# Designing a minibinder against RelE

The target is the bacterial addiction module toxin RelE.

Target sequence: MKYKILFHPQAAREVEKLDNRVKLLVFKQIKKLSLTPGLGHELGNKQGFDLSGYRKIYADKKKLRIIYKFADETIFVQIIAVGKRESMEVYKKAAKRRE

Starting binder: QFDPALAARQIRRYAREPIADGVRDPIRMAAIVLLRVMILDRPGAGSSSADDDDPDSPENRRMLRDYRIAKRIFRRLLREVRAEQ

This is the structural model for those sequences.
Amino acid sequence: MKYKILFHPQAAREVEKLDNRVKLLVFKQIKKLSLTPGLGHELGNKQGFDLSGYRKIYADKKKLRIIYKFADETIFVQIIAVGKRESMEVYKKAAKRRE
Amino acid sequence: QFDPALAARQIRRYAREPIADGVRDPIRMAAIVLLRVMILDRPGAGSSSADDDDPDSPENRRMLRDYRIAKRIFRRLLREVRAEQ
Repeated sequence: MKYKILFHPQAAREVEKLDNRVKLLVFKQIKKLSLTPGLGHELGNKQGFDLSGYRKIYADKKKLRIIYKFADETIFVQIIAVGKRESMEVYKKAAKRRE
Repeated sequence: QFDPALAARQIRRYAREPIADGVRDPIRMAAIVLLRVMILDRPGAGSSSADDDDPDSPENRRMLRDYRIAKRIFRRLLREVRAEQ
């Protein structure tokens, strides 16, 4: 079963700002989610943010963190946020985007 | 395989329709449009994980070259479509 990939508008803008070669690496990791959406690590409360139901994967030699969610019922993966792994900003952004 | 004629047809289709949640302007989302066609919609079980994270692999160098070409075509086509409106 292949899941359809959707982007939160702000996550799409974060991808558009990446260097072109990094964009390709990000999309290659995202393609793995279309086949195996359970690949990423489950998140819960991160730094005081409730990210239950969200997962993360990495790209660009683990320099980037990609936050996403999926549901078997809808057969969709939604990309929620993309940001530098060394910063906790991506978790804050993902939590804000669920509201 | 990158196919410029197929890419041009997909670009024209996507120029008239939203492609991502709430996105109405595909020129601002060139990467989403083009990389969906080149990577996400490409048939196959998936890529090798070693090559997936190496920007200098032969496959990724070729894809970057193809993406740059497709982006130039995409911008030209969108300007033509918008000038006709």

Every structure and change in binding here is computed, not measured.

## Round 1

Problem: Will the target be bound less tightly after changing binder Leu35 to Lys, Arg42 to Glu and Arg68 to Pro?

Solution: Yes, far less tightly, by prediction. Leu35 lies against target Lys23, Leu24 and Phe27, and the variant cannot be placed reliably. A charge there or a helix-breaking proline could be responsible. The start remains the parent sequence.

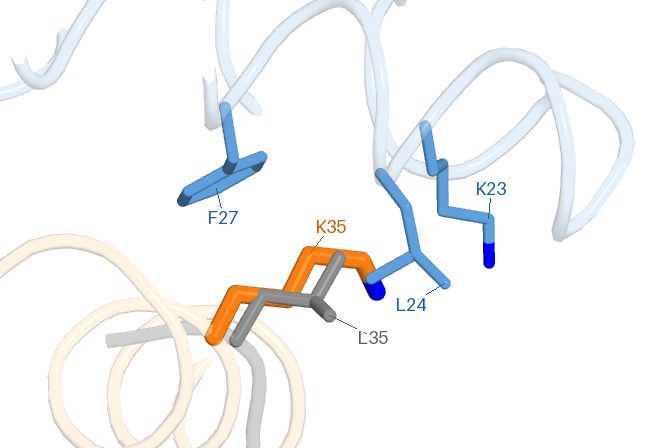
Leu35 to Lys (old side chain gray, new orange) with target Lys23, Leu24 and Phe27 (blue). These views use one predicted model apiece and draw its polar contacts as dashes; only those that persist from model to model count as bonds in the text.

## Round 2

Problem: Does binding survive Asp21 to Ile intact?

Solution: Yes, predicted binding is essentially intact. Either loop residue only grazes target Phe7, which may explain the tolerance. The parent sequence stays.

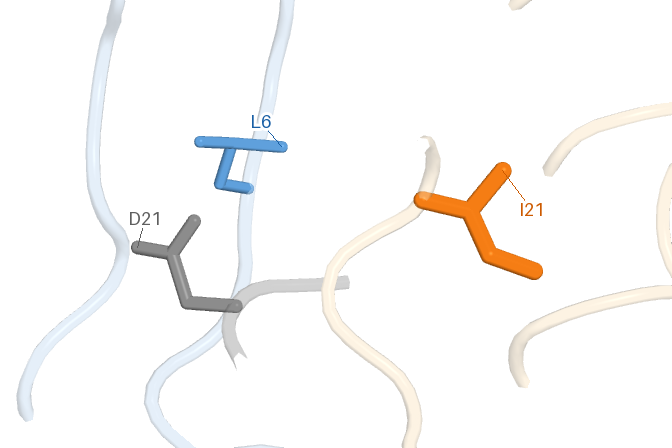
Asp21 to Ile with target Leu6, the old binder overlaid on the new pose.

## Round 3

Problem: What would you expect Arg28 to His, Ala30 to Asn and Ile32 to Trp to do to binding?

Solution: Probably nothing, the prediction says. The binder shifts, and Trp32 gives up isoleucine's seat against target Phe7, Ala12, Val15 and Phe27. Perhaps in compensation, His28 hydrogen-bonds to target Phe7's backbone and Asn30 to target Glu16. None is kept.

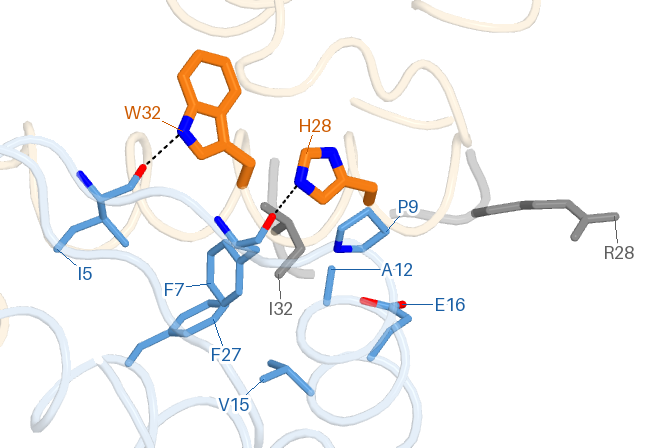
Ile32 to Trp and Arg28 to His with target Phe7, Ala12, Val15 and Phe27.

## Round 4

Problem: Is the Ala45 to Gly variant a weaker or stronger partner?

Solution: Apparently neither, as modelled. This loop alanine has no stable contact to lose, and glycine merely brushes target Lys31. Alanine stays.

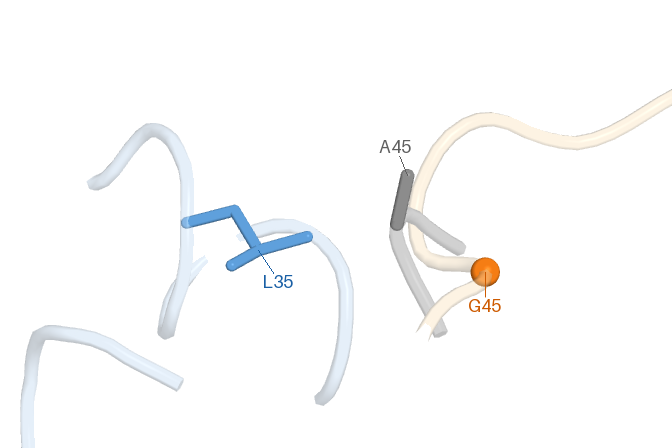
Ala45 to Gly with target Leu35.

## Round 5

Problem: What does Ile39 to Leu do to affinity?

Solution: It raises predicted affinity greatly. Both helix 2 residues touch target Phe27, Lys28 and Lys31, but the binder shifts: Asp25 gains a salt bridge to target Arg13, and Ile27 meets target Ala12 and Arg13. Moving the side chain's branch outward may let the helix settle better. This becomes the parent sequence.

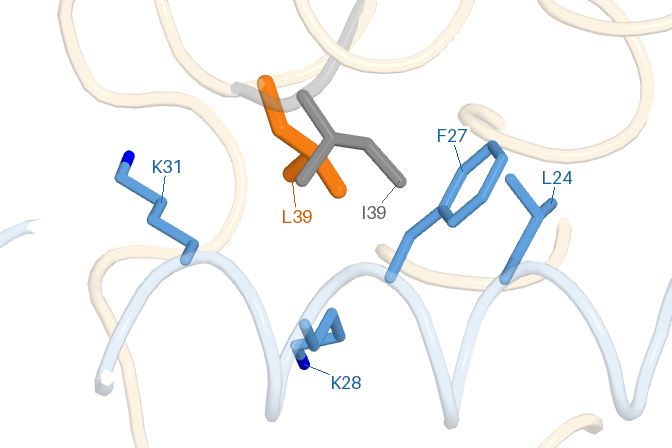
Ile39 to Leu with target Phe27, Lys28 and Lys31.

## Round 6

Problem: Do Arg28 to Gly, Leu35 to Met and Asp53 to Phe compromise recognition?

Solution: Yes, predicted recognition suffers severely. In the parent sequence, Arg28 now hydrogen-bonds to target Phe7's backbone, Leu35 covers target Ile5, Phe7 and Phe27, and Asp53 holds target Lys61. With all three replaced, no dependable complex emerges, and the variant is dropped.

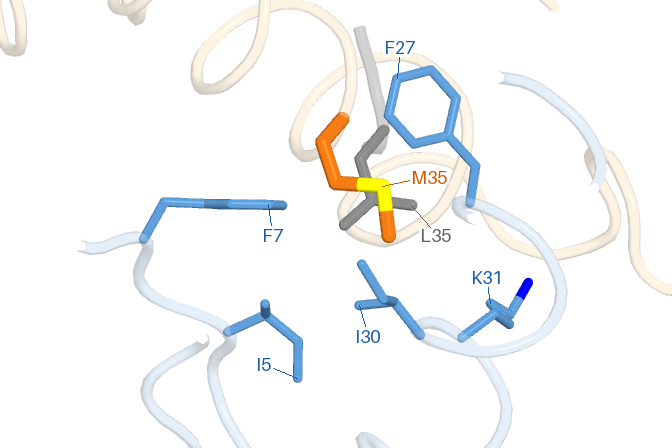
Leu35 to Met with target Ile5, Phe7 and Phe27.

## Round 7

Problem: Will the target be bound less tightly after Met63 to Tyr?

Solution: Yes, modelled binding is much looser. Methionine in helix 3 spans target Leu24 and Lys28, whereas tyrosine reaches only the leucine. Salt bridges to target Arg13 and Lys2 also vanish, suggesting the rigid ring unsettles the wider fit. Methionine stays.

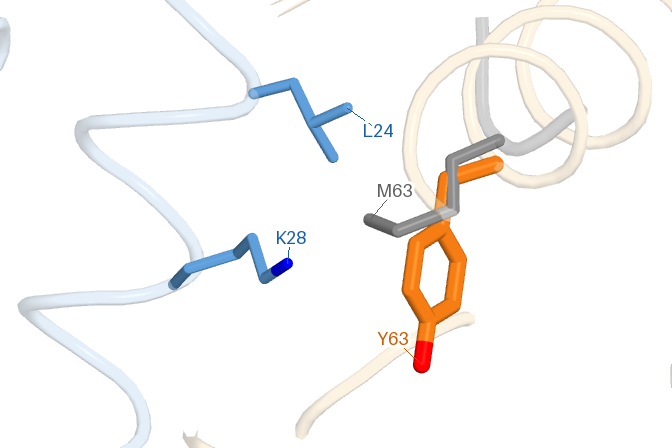
Met63 to Tyr with target Leu24 and Lys28.

## Round 8

Problem: Does binding survive Ile32 to Tyr, Leu35 to Val and Ala45 to Gly intact?

Solution: No, it is predicted to weaken sharply. The binder moves, Val35 loses target Phe7 and Phe27, and Gly45 releases target Lys31. Valine may be too short, though its effect is not isolated. All are discarded.

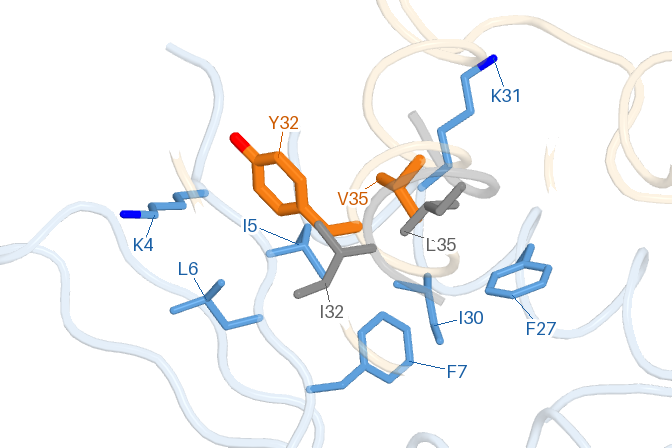
Leu35 to Val and Ile32 to Tyr with target Ile5, Leu6, Phe7 and Phe27.

## Round 9

Problem: What would you expect from Ile27 to Thr, Asp54 to Ala and Lys71 to Ile?

Solution: Much weaker binding is predicted. Thr27 still meets target Ala12, Arg13 and Glu16, and the other two positions have little grip to lose, so local contacts explain little. Salt bridges lost elsewhere, to target Lys2 and Lys28, may matter. The parent sequence stands.

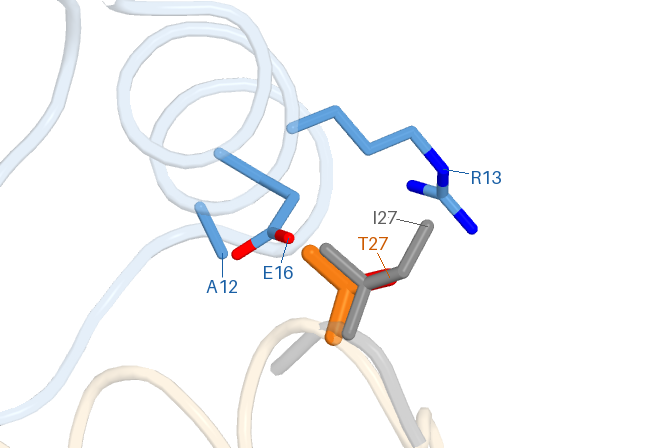
Ile27 to Thr with target Ala12, Arg13 and Glu16.

## Round 10

Problem: Is the Arg28 to Lys variant a weaker or stronger partner?

Solution: Weaker, it appears from the prediction. Lysine preserves the charge and the hydrogen bond to target Phe7's backbone, but no longer rests against that residue. Arginine's broad, flat tip may fit better, and it stays.

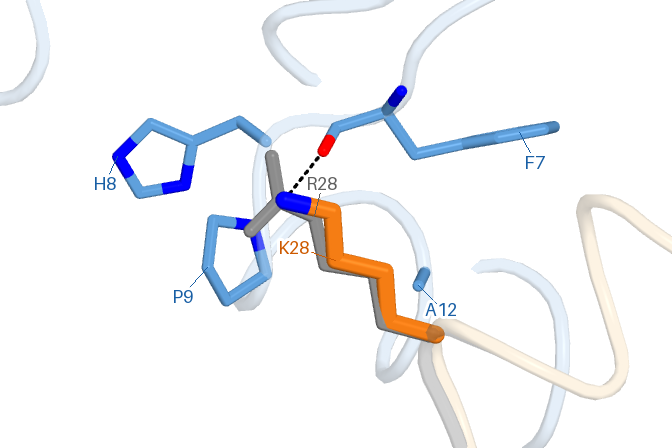
Arg28 to Lys with target Phe7, Pro9 and Ala12.

## Round 11

Problem: What do Asp25 to Gln, Arg28 to Leu and Asp53 to Ala do to affinity?

Solution: They lower computed affinity greatly. Gln25 loses the salt bridge to target Arg13, while Leu28 and Ala53 lose hydrogen bonds to the target backbone at Phe7 and Lys61. Any of these losses could contribute, and nothing is carried forward.

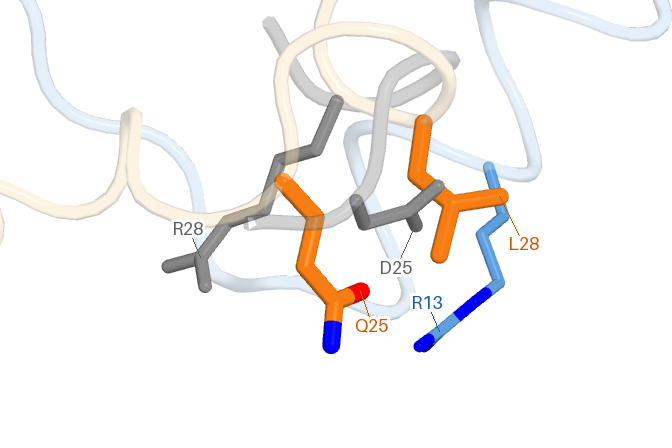
Arg28 to Leu and Asp25 to Gln with target Arg13, the old binder overlaid on the new pose.

## Round 12

Problem: Do Arg28 to Val, Leu40 to Arg and Tyr67 to Phe compromise recognition?

Solution: Yes, modelled recognition falls steeply, with no trustworthy binding arrangement. Valine cannot supply arginine's hydrogen bond, Arg40 would bring like charge toward target Lys31, and Phe67 lacks a hydroxyl for target Lys23. Each is a plausible cause, and all are dropped.

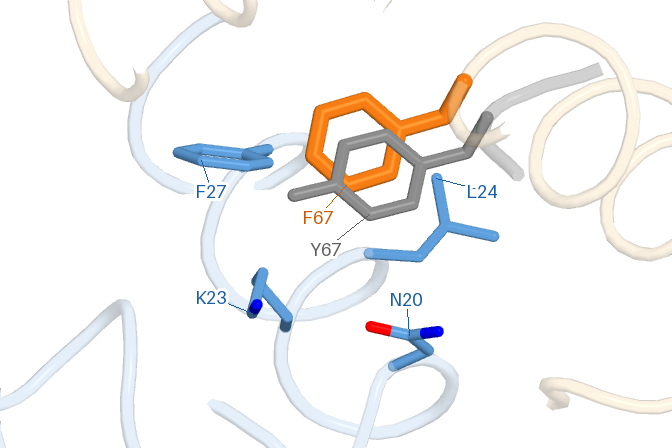
Tyr67 to Phe with target Asn20, Lys23 and Leu24.

## Round 13

Problem: Will the target be bound less tightly after Ala31 to Ser, Asp53 to Asn and Asn60 to Gly?

Solution: Yes, far less tightly, as computed. Ser31 gains hydrogen bonds to target Glu16 and Lys23, but Asn53 and Gly60 forfeit those to target Lys61 and Lys28, and binder Asp25 and Ile27 leave target Arg13. The losses seem to dominate, and the parent sequence remains.

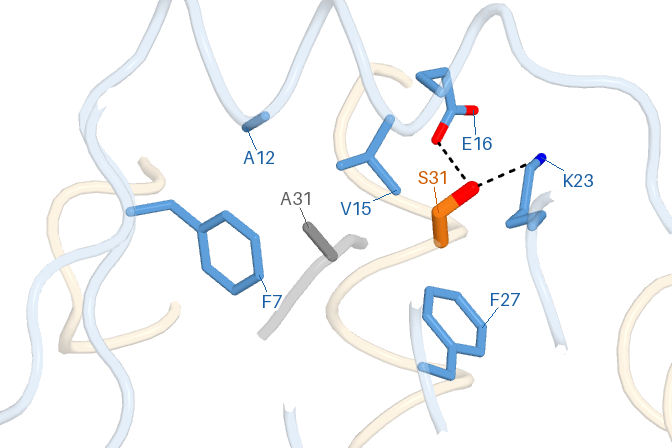
Ala31 to Ser with target Glu16, Lys23 and Phe27.

## Round 14

Problem: Does binding survive Arg28 to Trp intact?

Solution: No, predicted binding weakens drastically. The variant finds no convincing placement, perhaps because the bulky ring cannot reproduce arginine's fit along target Phe7, Pro9 and Ala12. Arginine is retained.

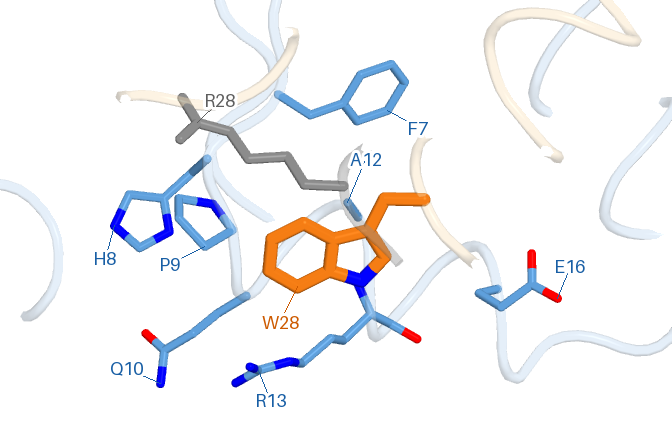
Arg28 to Trp with target Phe7, Pro9 and Ala12.

## Round 15

Problem: What would you expect from Ala31 to Leu, Ile32 to Gln and Arg68 to Leu?

Solution: Stronger binding is predicted. Leu31 reaches the hydrophobic patch of target Ala12, Val15 and Phe27. Where Ile32 made only glancing contact, Gln32 lies along target Leu6 and Phe7 and hydrogen-bonds to that strand's backbone. Leu68 hardly meets the target. The first two look helpful, but credit cannot be divided, and all three enter the parent sequence.

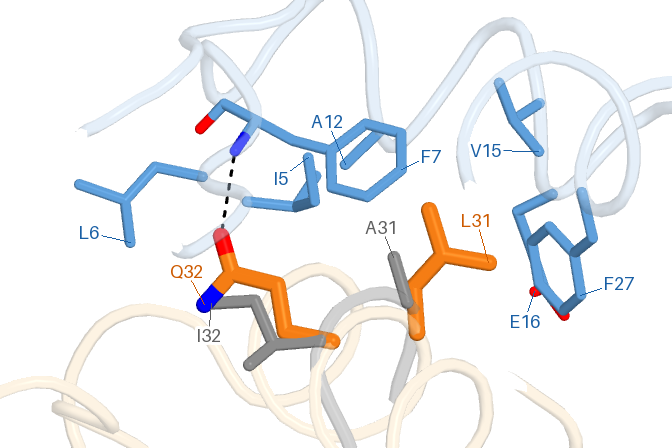
Ala31 to Leu and Ile32 to Gln with target Leu6, Phe7, Ala12, Val15 and Phe27.

## Round 16

Problem: Do Asp25 to Asn, Met38 to Ile and Leu77 to Val make a weaker or stronger partner?

Solution: Stronger, the prediction suggests. Ile38 adds contact with target Phe27, Asn25 gives up the salt bridge to target Arg13, and Val77 stays off the interface. Binder Arg28 also loses its hydrogen bond, so the contacts do not clearly explain the gain. All three are carried forward.

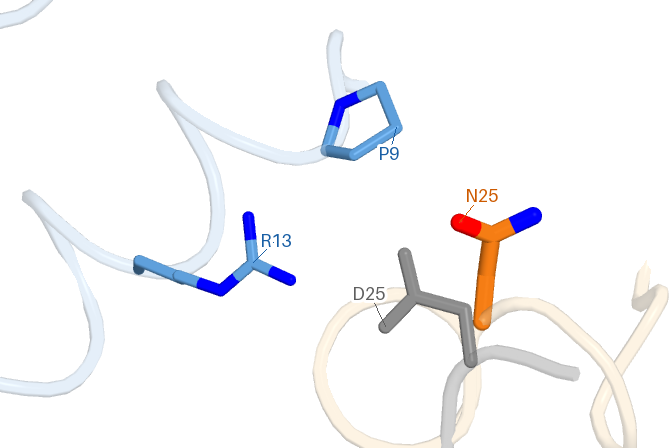
Asp25 to Asn with target Pro9 and Arg13.

## Round 17

Problem: What does Ile38 to Val do to affinity?

Solution: It leaves predicted affinity about unchanged. The shorter valine loses touch with target Phe27, suggesting this contact is dispensable. Isoleucine stays.

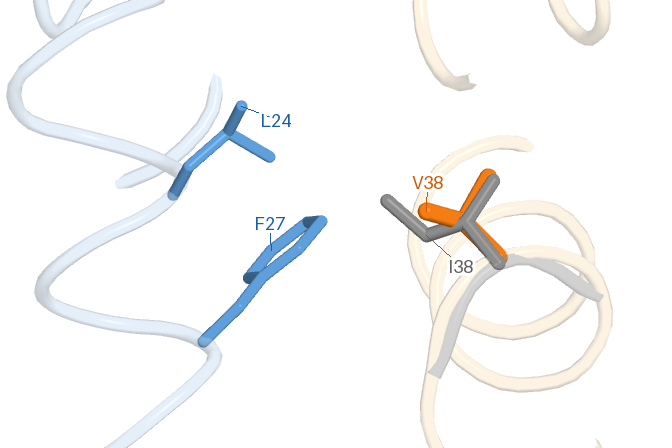
Ile38 to Val with target Leu24 and Phe27.

## What RelE wants from a binder

The best design comes from round 16 and is predicted to bind far better than the start.

Final sequence: QFDPALAARQIRRYAREPIADGVRNPIRMALQVLLRVILLDRPGAGSSSADDDDPDSPENRRMLRDYLIAKRIFRRVLREVRAEQ

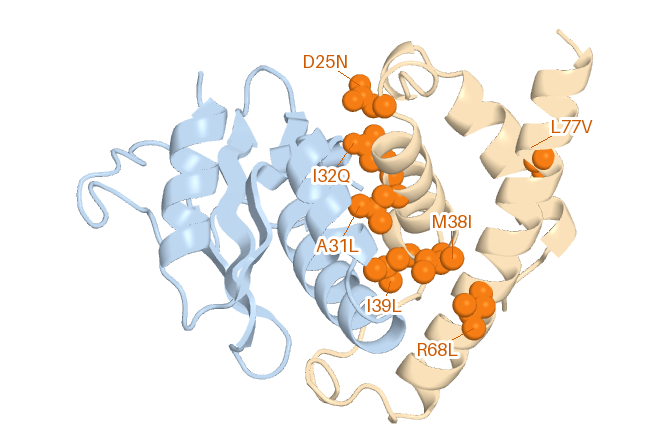
The final complex, with the target pale blue, the binder pale orange and side chains changed from the start as orange spheres.

The predictions favor a leucine-rich face on binder helix 2. Leu31, Leu35 and Leu39 gather around target Phe27, with Leu39 giving the only gain traced to a single substitution. Beside them, the target strand around Phe7 appears to suit long polar side chains, binder Arg28 and Gln32.

On helix 3, the favored design covers target Leu24 with Met63, Leu64 and Tyr67, while Asn60 hydrogen-bonds to target Lys28. Its acidic loop pairs Asp51, Asp52 and Asp56 with the target's basic Lys28, Lys32 and Arg21, and Asp53 holds the target backbone at Lys61.

With Leu39 in place, the predictions argue against lysine or tryptophan at binder position 28 and tyrosine at 63. They also disfavor every variant that replaces binder Leu35 or Asp53, although those substitutions always come with others.